# Nanobody variants against an antibiotic biosynthesis monooxygenase family protein

The target is an antibiotic biosynthesis monooxygenase family protein from Alphaproteobacteria.

Target sequence: MQHALVDNLVMLAELTVKPDKIEEFLAYTVENLNLSRSYPGNIKFDILINETQPDKVIFYEVWESPKAQQEYMAWRIRAGDLTKLLSLLSGEPKFTPLRSIAT

Starting nanobody, numbered sequentially like the target: EVQLLESGGGLVQPGGSLRLSCAASGFTVGDYALSWVRQAPGKGPEWVSGISPDKDPKYYADSVQGRFTISRDNSKNTLYLQMNSLRAEDTAVYYCARLDFTYESEDDYSFTLFSRGQGTLVTVSS

All structures and binding outcomes here are computational predictions, and none has been measured.

1. Is swapping the binder's Ala33 to Arg and Tyr59 to Ile favorable for binding? It is predicted to be very unfavorable, so the starting design stays. Ala33 in CDR1 grazes target Ile77 and Thr83, while Tyr59 in CDR2 lies against the helical residues Thr83, Lys84 and Ser87. The variant cannot be placed reliably on the target. Arginine may be too bulky, or the tyrosine ring may be missed, but neither swap can be singled out.

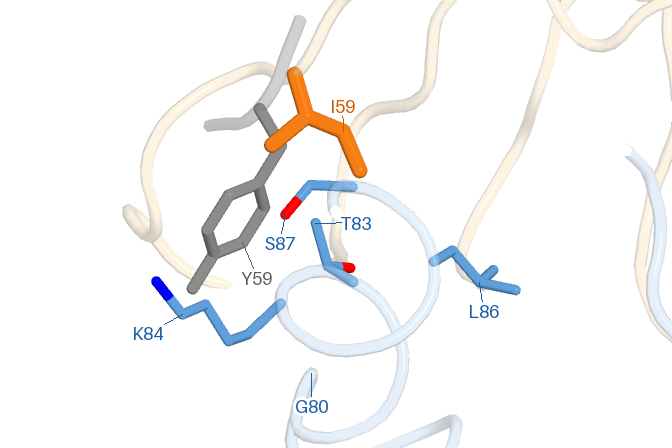
Tyr59 to Ile, with the old side chain gray, the new one orange, and target residues including Thr83, Lys84 and Ser87 blue. The close-ups each come from a single predicted structure, whose polar contacts are dashed; a bond that most other predictions lack is treated as absent in the text.

2. If Phe111 to Pro is the only change to the binder, does binding remain the same? No, it is predicted to increase, and this becomes the best design so far. Both CDR3 side chains rest on Phe95 and Pro97 of a target strand. Binder Tyr103 gains a hydrogen bond to the target's Pro66 backbone, while binder Phe101 and Tyr109 leave target Met11 and Leu9, respectively. Proline may stiffen the loop while still providing a nonpolar surface.

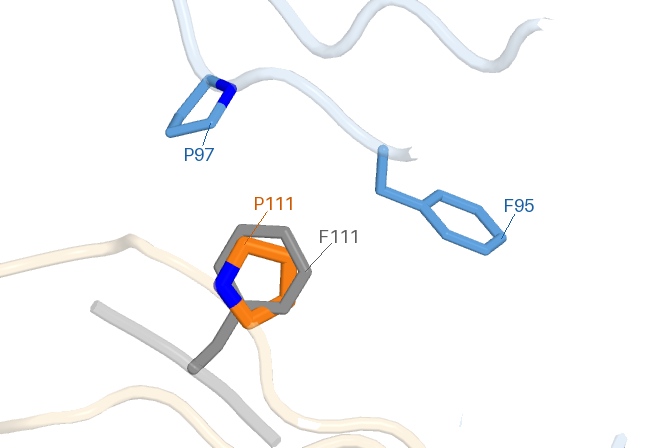
Phe111 to Pro beside target Phe95 and Pro97.

3. How would you describe the impact of swapping binder Phe101 to Trp and Leu113 to Glu? Negative, by prediction, so neither is kept. In CDR3, Trp101 retains target Gln69, Met73 and Phe95, adds Gln70 and Ile77, and hydrogen-bonds to Gln69. Glu113, however, loses leucine's contact with target Pro93. A charge may suit that nonpolar spot poorly, or the larger ring may disturb the loop.

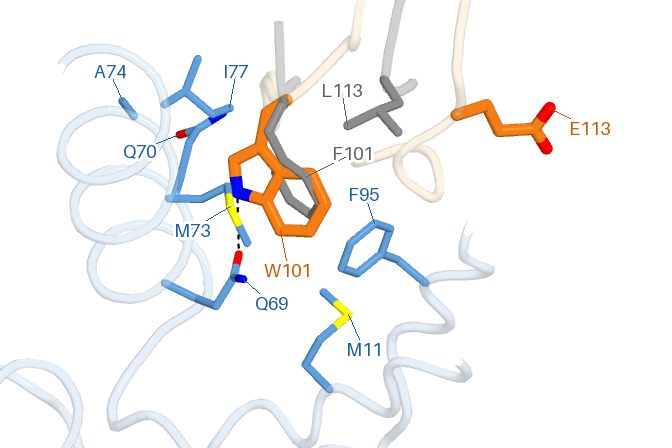
Phe101 to Trp and Leu113 to Glu, with target Gln69, Gln70, Met73, Ile77 and Phe95.

4. What's the verdict on binder Asp54 to Glu with Ser110 to Ala? No real change in binding is predicted, and the pair is set aside. Asp54 in CDR2 leans on target Arg78, whereas the longer glutamate only brushes Arg78 and Ala79. Residue 110 in CDR3 skims target Pro97 in either form. Neither side chain seems to contribute much in this design.

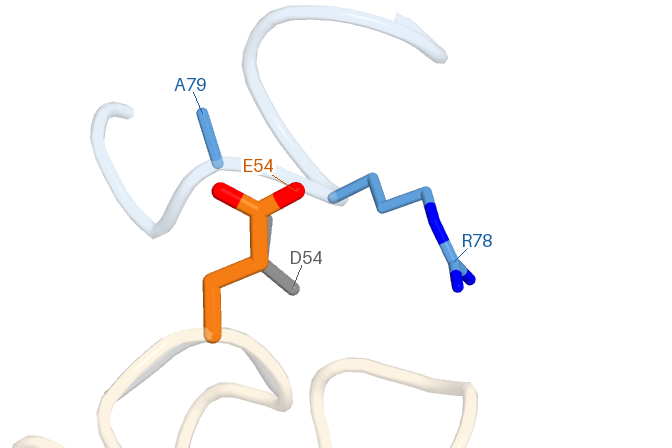
Asp54 to Glu near target Arg78 and Ala79.

5. What does swapping binder Phe101 to Ile do to the strength of the complex? It weakens the modelled complex, so Phe101 stays. The ring spans target Gln69, Met73 and Phe95, bridging a helix and a strand, but isoleucine reaches only Met73. Binder Tyr103 also loses its hydrogen bond to the target's Pro66 backbone. Both side chains are hydrophobic, so reach and shape probably matter in this setting.

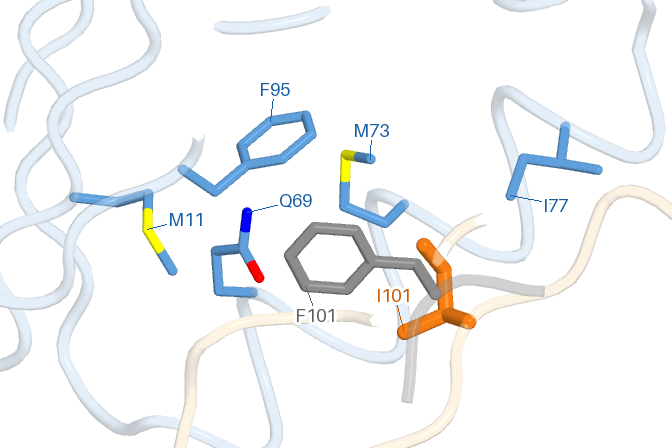
Phe101 to Ile among target Gln69, Met73 and Phe95.

6. Would swapping its Ala33 to Val compromise the binder's hold on the target? Unlikely; the predicted hold is about the same, and the swap is not kept. Valine settles against target Ile77, which alanine only grazes, and the binder's framework Pro45 meets target Glu92. There seems to be room for a slightly larger nonpolar group, but little reward for it.

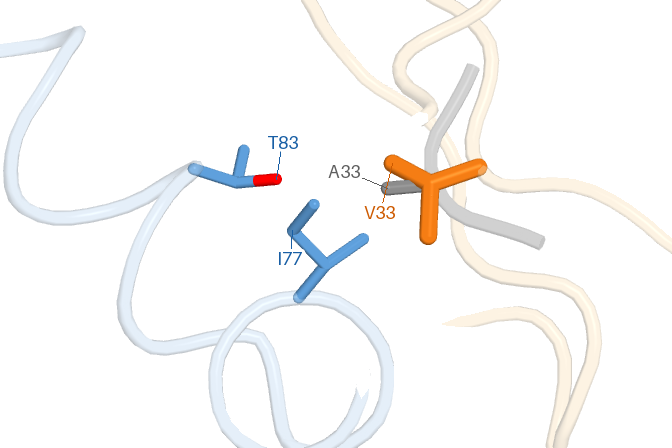
Ala33 to Val beside target Ile77 and Thr83.

7. Is binder Tyr103 to Leu favorable or unfavorable for binding? Neither; it looks neutral in the prediction, and Tyr103 stays. This CDR3 tyrosine lies against target Pro66 and Gln70 and hydrogen-bonds to Gln69 and the Pro66 backbone. Leucine instead contacts target Met11, and its backbone hydrogen-bonds to Gln70. The new interactions may offset those lost.

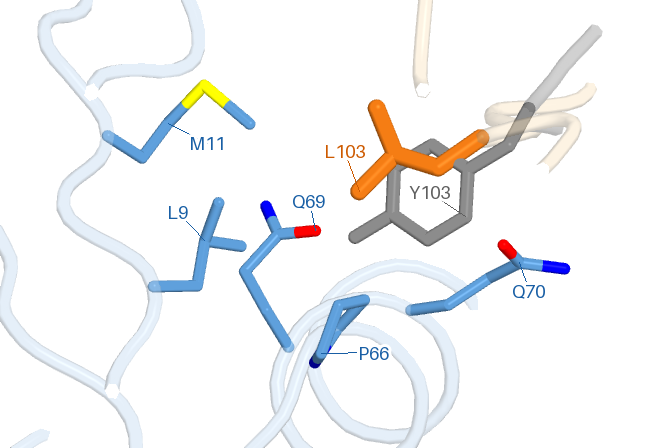
Tyr103 to Leu among target Met11, Pro66, Gln69 and Gln70.

8. If binder Ser110 to Ala is the only difference from the best design so far, does binding remain the same? Yes, roughly, as computed, so the swap is dropped. Either residue makes only glancing contact with target Pro97, suggesting that the hydroxyl does little. As in step 4, binder Tyr103 gains target Met11 and loses its bond to the Pro66 backbone.

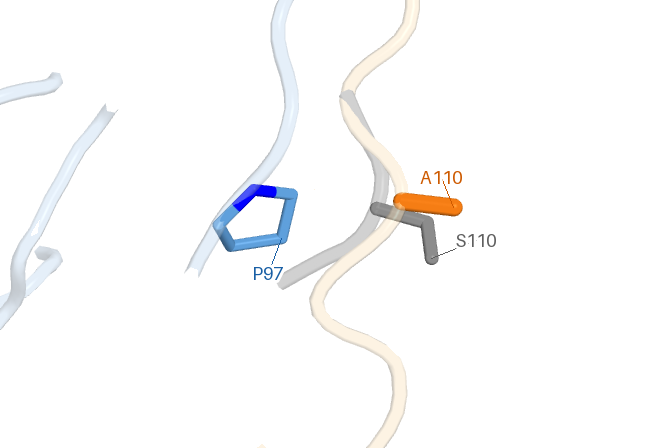
Ser110 to Ala near target Pro97.

9. What impact do binder Leu99 to Trp and Tyr103 to Lys have together? The predicted effect on binding is strongly negative, and both are discarded. Leu99 in CDR3 nestles among target Ile77, Leu82 and Leu86, and Tyr103 engages target Pro66, Gln69 and Gln70. The variant has no dependable bound structure to compare. Tryptophan may overfill the hydrophobic patch, or lysine may bring charge where tyrosine and leucine are both tolerated.

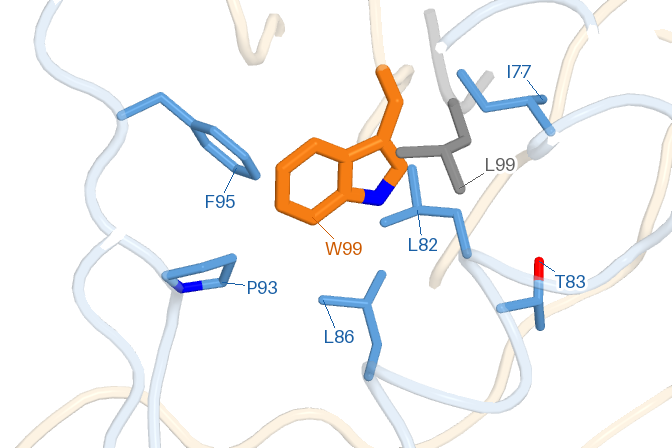
Leu99 to Trp among target Ile77, Leu82 and Leu86.

10. What's the verdict on binder Asp54 to Gln? Indifferent: predicted binding hardly moves, and Asp54 stays. Glutamine removes the negative charge and only skims target Arg78, against which aspartate rests. Together with step 4, this suggests that the charge matters little in the best design so far.

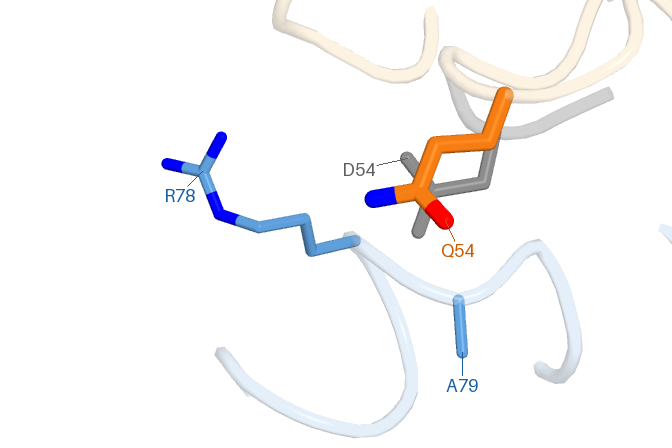
Asp54 to Gln near target Arg78 and Ala79.

11. What does binder Ser52 to Ala do to the strength of the complex? It greatly strengthens the predicted complex, and Ala52 joins Pro111 in the best design so far. This CDR2 serine lightly touches target Gly80 and Thr83; alanine also brushes Ile77, Arg78 and Ala79. Nearby, binder Asp54 gains a backbone-to-backbone hydrogen bond with target Arg78. Removing the hydroxyl may let the loop sit closer to the helix, outweighing losses such as binder Tyr59's contact with target Ser87.

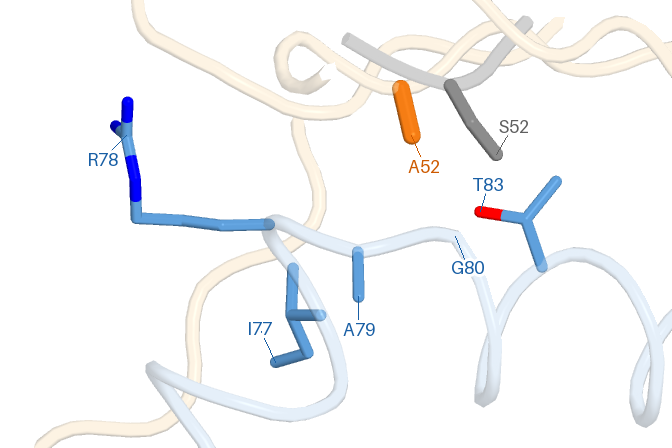
Ser52 to Ala beside target Ile77, Arg78, Ala79, Gly80 and Thr83.

12. Would swapping its Asp54 to Glu and Phe101 to Trp compromise the binder's hold? Yes, a weaker hold is expected, so neither is kept. Asp54 now has a salt bridge and a backbone hydrogen bond with target Arg78, and glutamate loses both. Trp101 adds a hydrogen bond to target Gln69, but binder Tyr103 loses its own, and binder Tyr109 and Pro111 leave target Pro97. Either swap could be responsible.

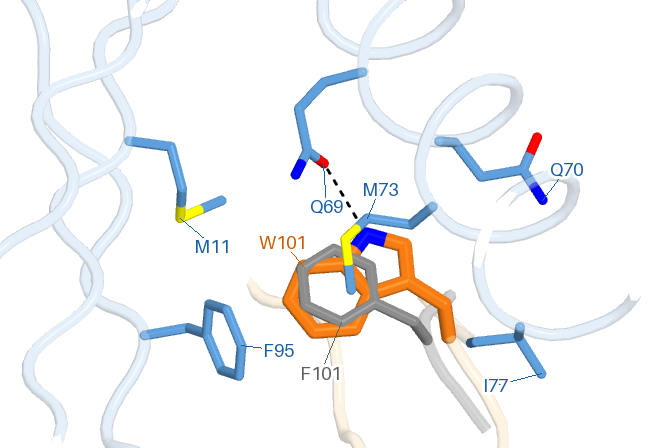
Phe101 to Trp among target Gln69, Gln70, Met73 and Phe95.

13. Are binder Gly50 to Tyr and Tyr59 to Gln favorable or unfavorable together? They are predicted to be very unfavorable and are dropped. Gly50 in CDR2 scarcely meets target Thr83, whereas tyrosine presses on Gly80 and Thr83 and hydrogen-bonds to the backbone of Ile77, Arg78 and Gly80. Gln59 trades target Thr83 and Lys84 for Gly80 and a bond to the Ala79 backbone. Binder Asp54 loses its backbone bond and packing with target Arg78, so the new contacts may come from a displaced loop.

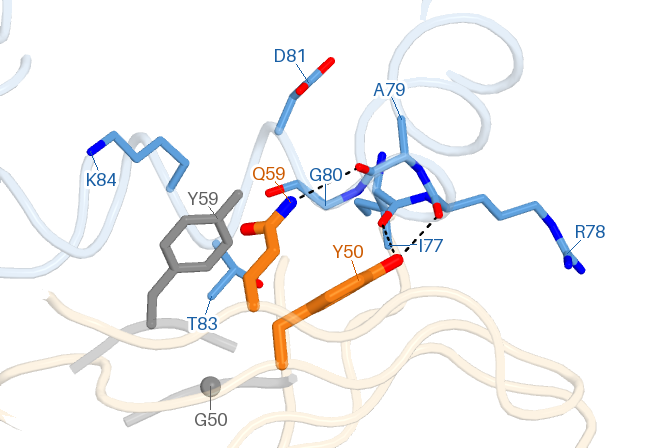
Gly50 to Tyr and Tyr59 to Gln, with target Ile77, Arg78, Ala79, Gly80, Thr83 and Lys84.

14. If binder Phe101 to Ile is the only difference from the best design so far, now carrying Ala52, does binding remain the same? Yes, it is predicted to be about the same, and Phe101 stays. Isoleucine again keeps target Met73 and loses Gln69 and Phe95. These contacts do not explain the difference from step 5, though a better seated CDR2 might make the ring less important.

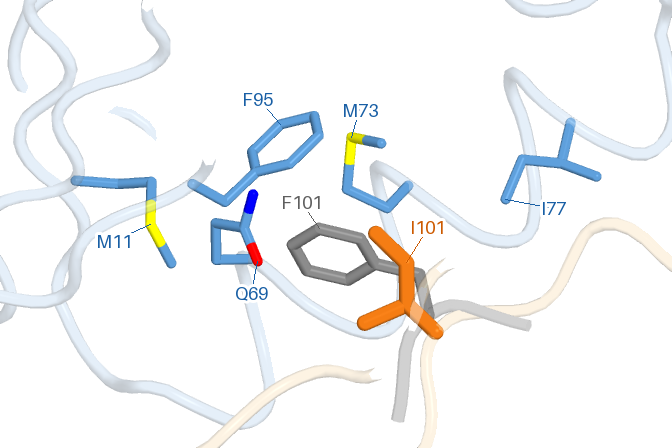
Phe101 to Ile with target Met11, Gln69, Met73, Ile77 and Phe95.

15. How would you describe the impact of binder Leu113 to Val on binding? Negligible, as modelled, so Leu113 remains. Leucine touches target Pro93 and Phe95, while the shorter valine reaches only Phe95. A smaller nonpolar side chain appears sufficient here.

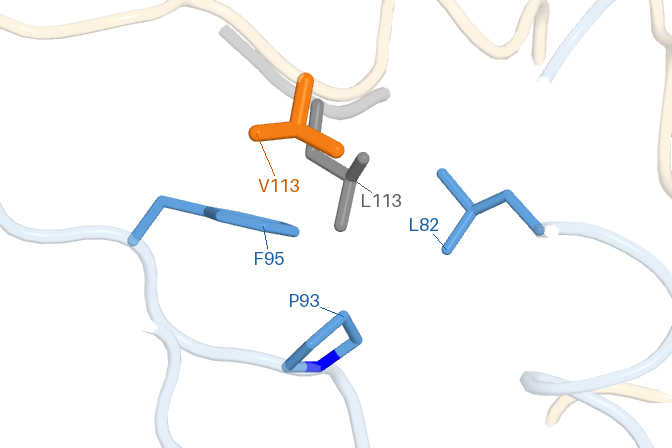
Leu113 to Val near target Leu82, Pro93 and Phe95.

16. What's the verdict on binder Ala33 to Asn with Tyr59 to Trp? Unfavorable: predicted binding is much weaker, and both are discarded. Asn33 turns a light touch on target Ile77 into packing and a hydrogen bond to its backbone. Trp59 keeps target Thr83 but exchanges Lys84 for Gly80. Binder Pro53 and Asp54 lose their packing on target Arg78, and the backbone bond goes too. As in step 13, added bulk may unseat CDR2.

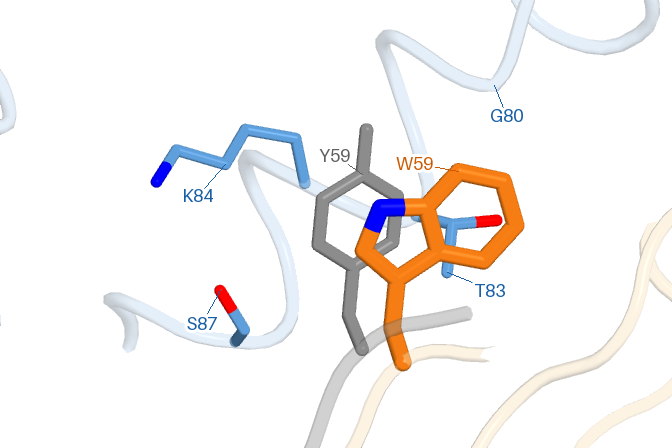
Tyr59 to Trp beside target Gly80, Thr83, Lys84 and Ser87.

17. What do binder Pro53 to Val and Tyr109 to Leu do to the strength of the complex? They are predicted to strengthen it, and both enter the best design so far. Val53 in CDR2 keeps proline's contact with target Arg78 and adds a backbone-to-backbone hydrogen bond, plausibly through the amide hydrogen that proline lacks. Leu109 in CDR3 covers target Pro66 and Pro97, as tyrosine does. The new bond is an appealing explanation, but neither swap is tested alone.

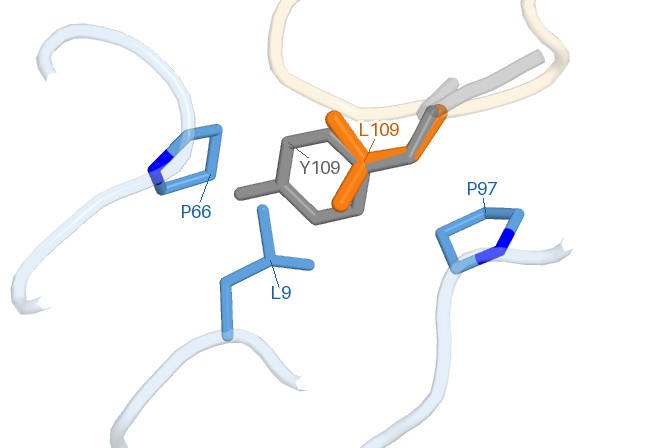
Tyr109 to Leu among target Leu9, Pro66 and Pro97.

18. Would swapping its Pro111 to Ser and Thr112 to Lys compromise the binder's hold? Unlikely; the computed hold stays about level, and the pair is not adopted. Proline rests on target Phe95 and Pro97, while serine merely grazes Phe95. Residue 112 has no lasting target contact either way. The backbone of binder Asp31 gains a hydrogen bond to target Arg78, which may compensate. Proline's rigidity seems dispensable in this setting.

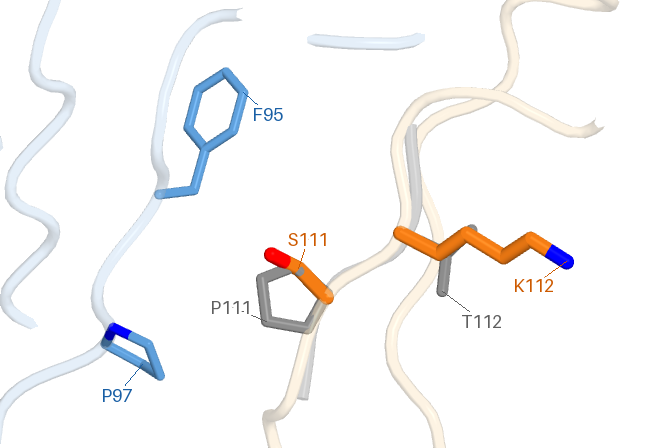
Pro111 to Ser and Thr112 to Lys, with target Phe95 and Pro97.

19. Are binder Leu99 to Met and Phe101 to Gln favorable or unfavorable for binding? Unfavorable, by prediction, so neither is kept. Met99 retains target Ile77, Leu82 and Leu86 and adds Thr83. Gln101 keeps target Met73 and hydrogen-bonds to Gln69 but loses Phe95, while binder Tyr103 leaves target Met11. Reduced nonpolar packing or methionine's greater flexibility could account for the decline.

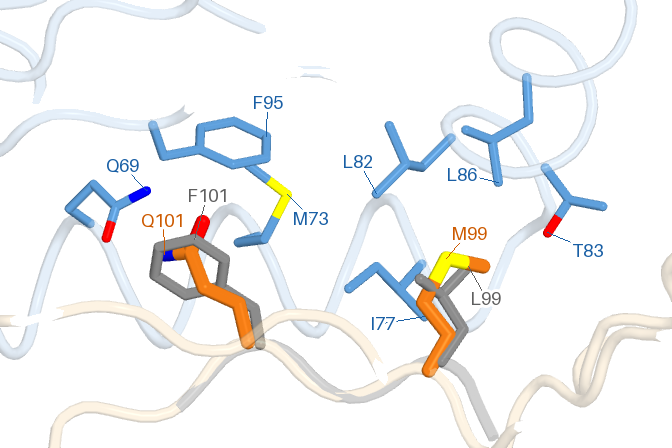
Leu99 to Met and Phe101 to Gln, with target Gln69, Met73, Ile77, Leu82, Leu86 and Phe95.

The best design overall carries Ser52 to Ala, Pro53 to Val, Tyr109 to Leu and Phe111 to Pro. Its interface is modelled with confidence, and it is predicted to bind far better than the starting design.

Final sequence: EVQLLESGGGLVQPGGSLRLSCAASGFTVGDYALSWVRQAPGKGPEWVSGIAVDKDPKYYADSVQGRFTISRDNSKNTLYLQMNSLRAEDTAVYYCARLDFTYESEDDLSPTLFSRGQGTLVTVSS

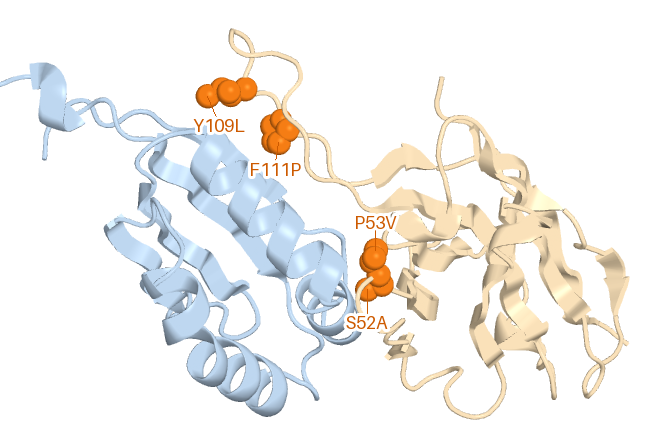
The whole final complex, with the target pale blue, the binder pale orange, and side chains that differ from the start as orange spheres.

Against this target, the predictions favor a CDR2 seated closely against the helix at Arg78. That means a small side chain without a hydroxyl at binder position 52, and backbone hydrogen bonds from Val53 and Asp54, with the aspartate adding a salt bridge. Alongside, binder Tyr59 covers target Gly80, Thr83 and Lys84, and framework Trp47 covers target Leu86 and Ser87.

In CDR3, they favor mostly nonpolar side chains: Leu99 on target Ile77, Leu82 and Leu86, Phe101 between target Met73 and Phe95, and Leu109 and a compact residue at 111 near target Pro97. Binder position 103 accepts tyrosine or leucine, and 113 accepts leucine or valine.

The predictions disfavor variants that replace binder Tyr59 while enlarging position 33 or 50, put tryptophan at 99 or 101, pair Met99 with Gln101, or place a charge at 103 or 113, although all these warnings come from paired swaps. Extra hydrogen bonds do not rescue the modelled designs in which CDR2 loses its backbone grip on target Arg78.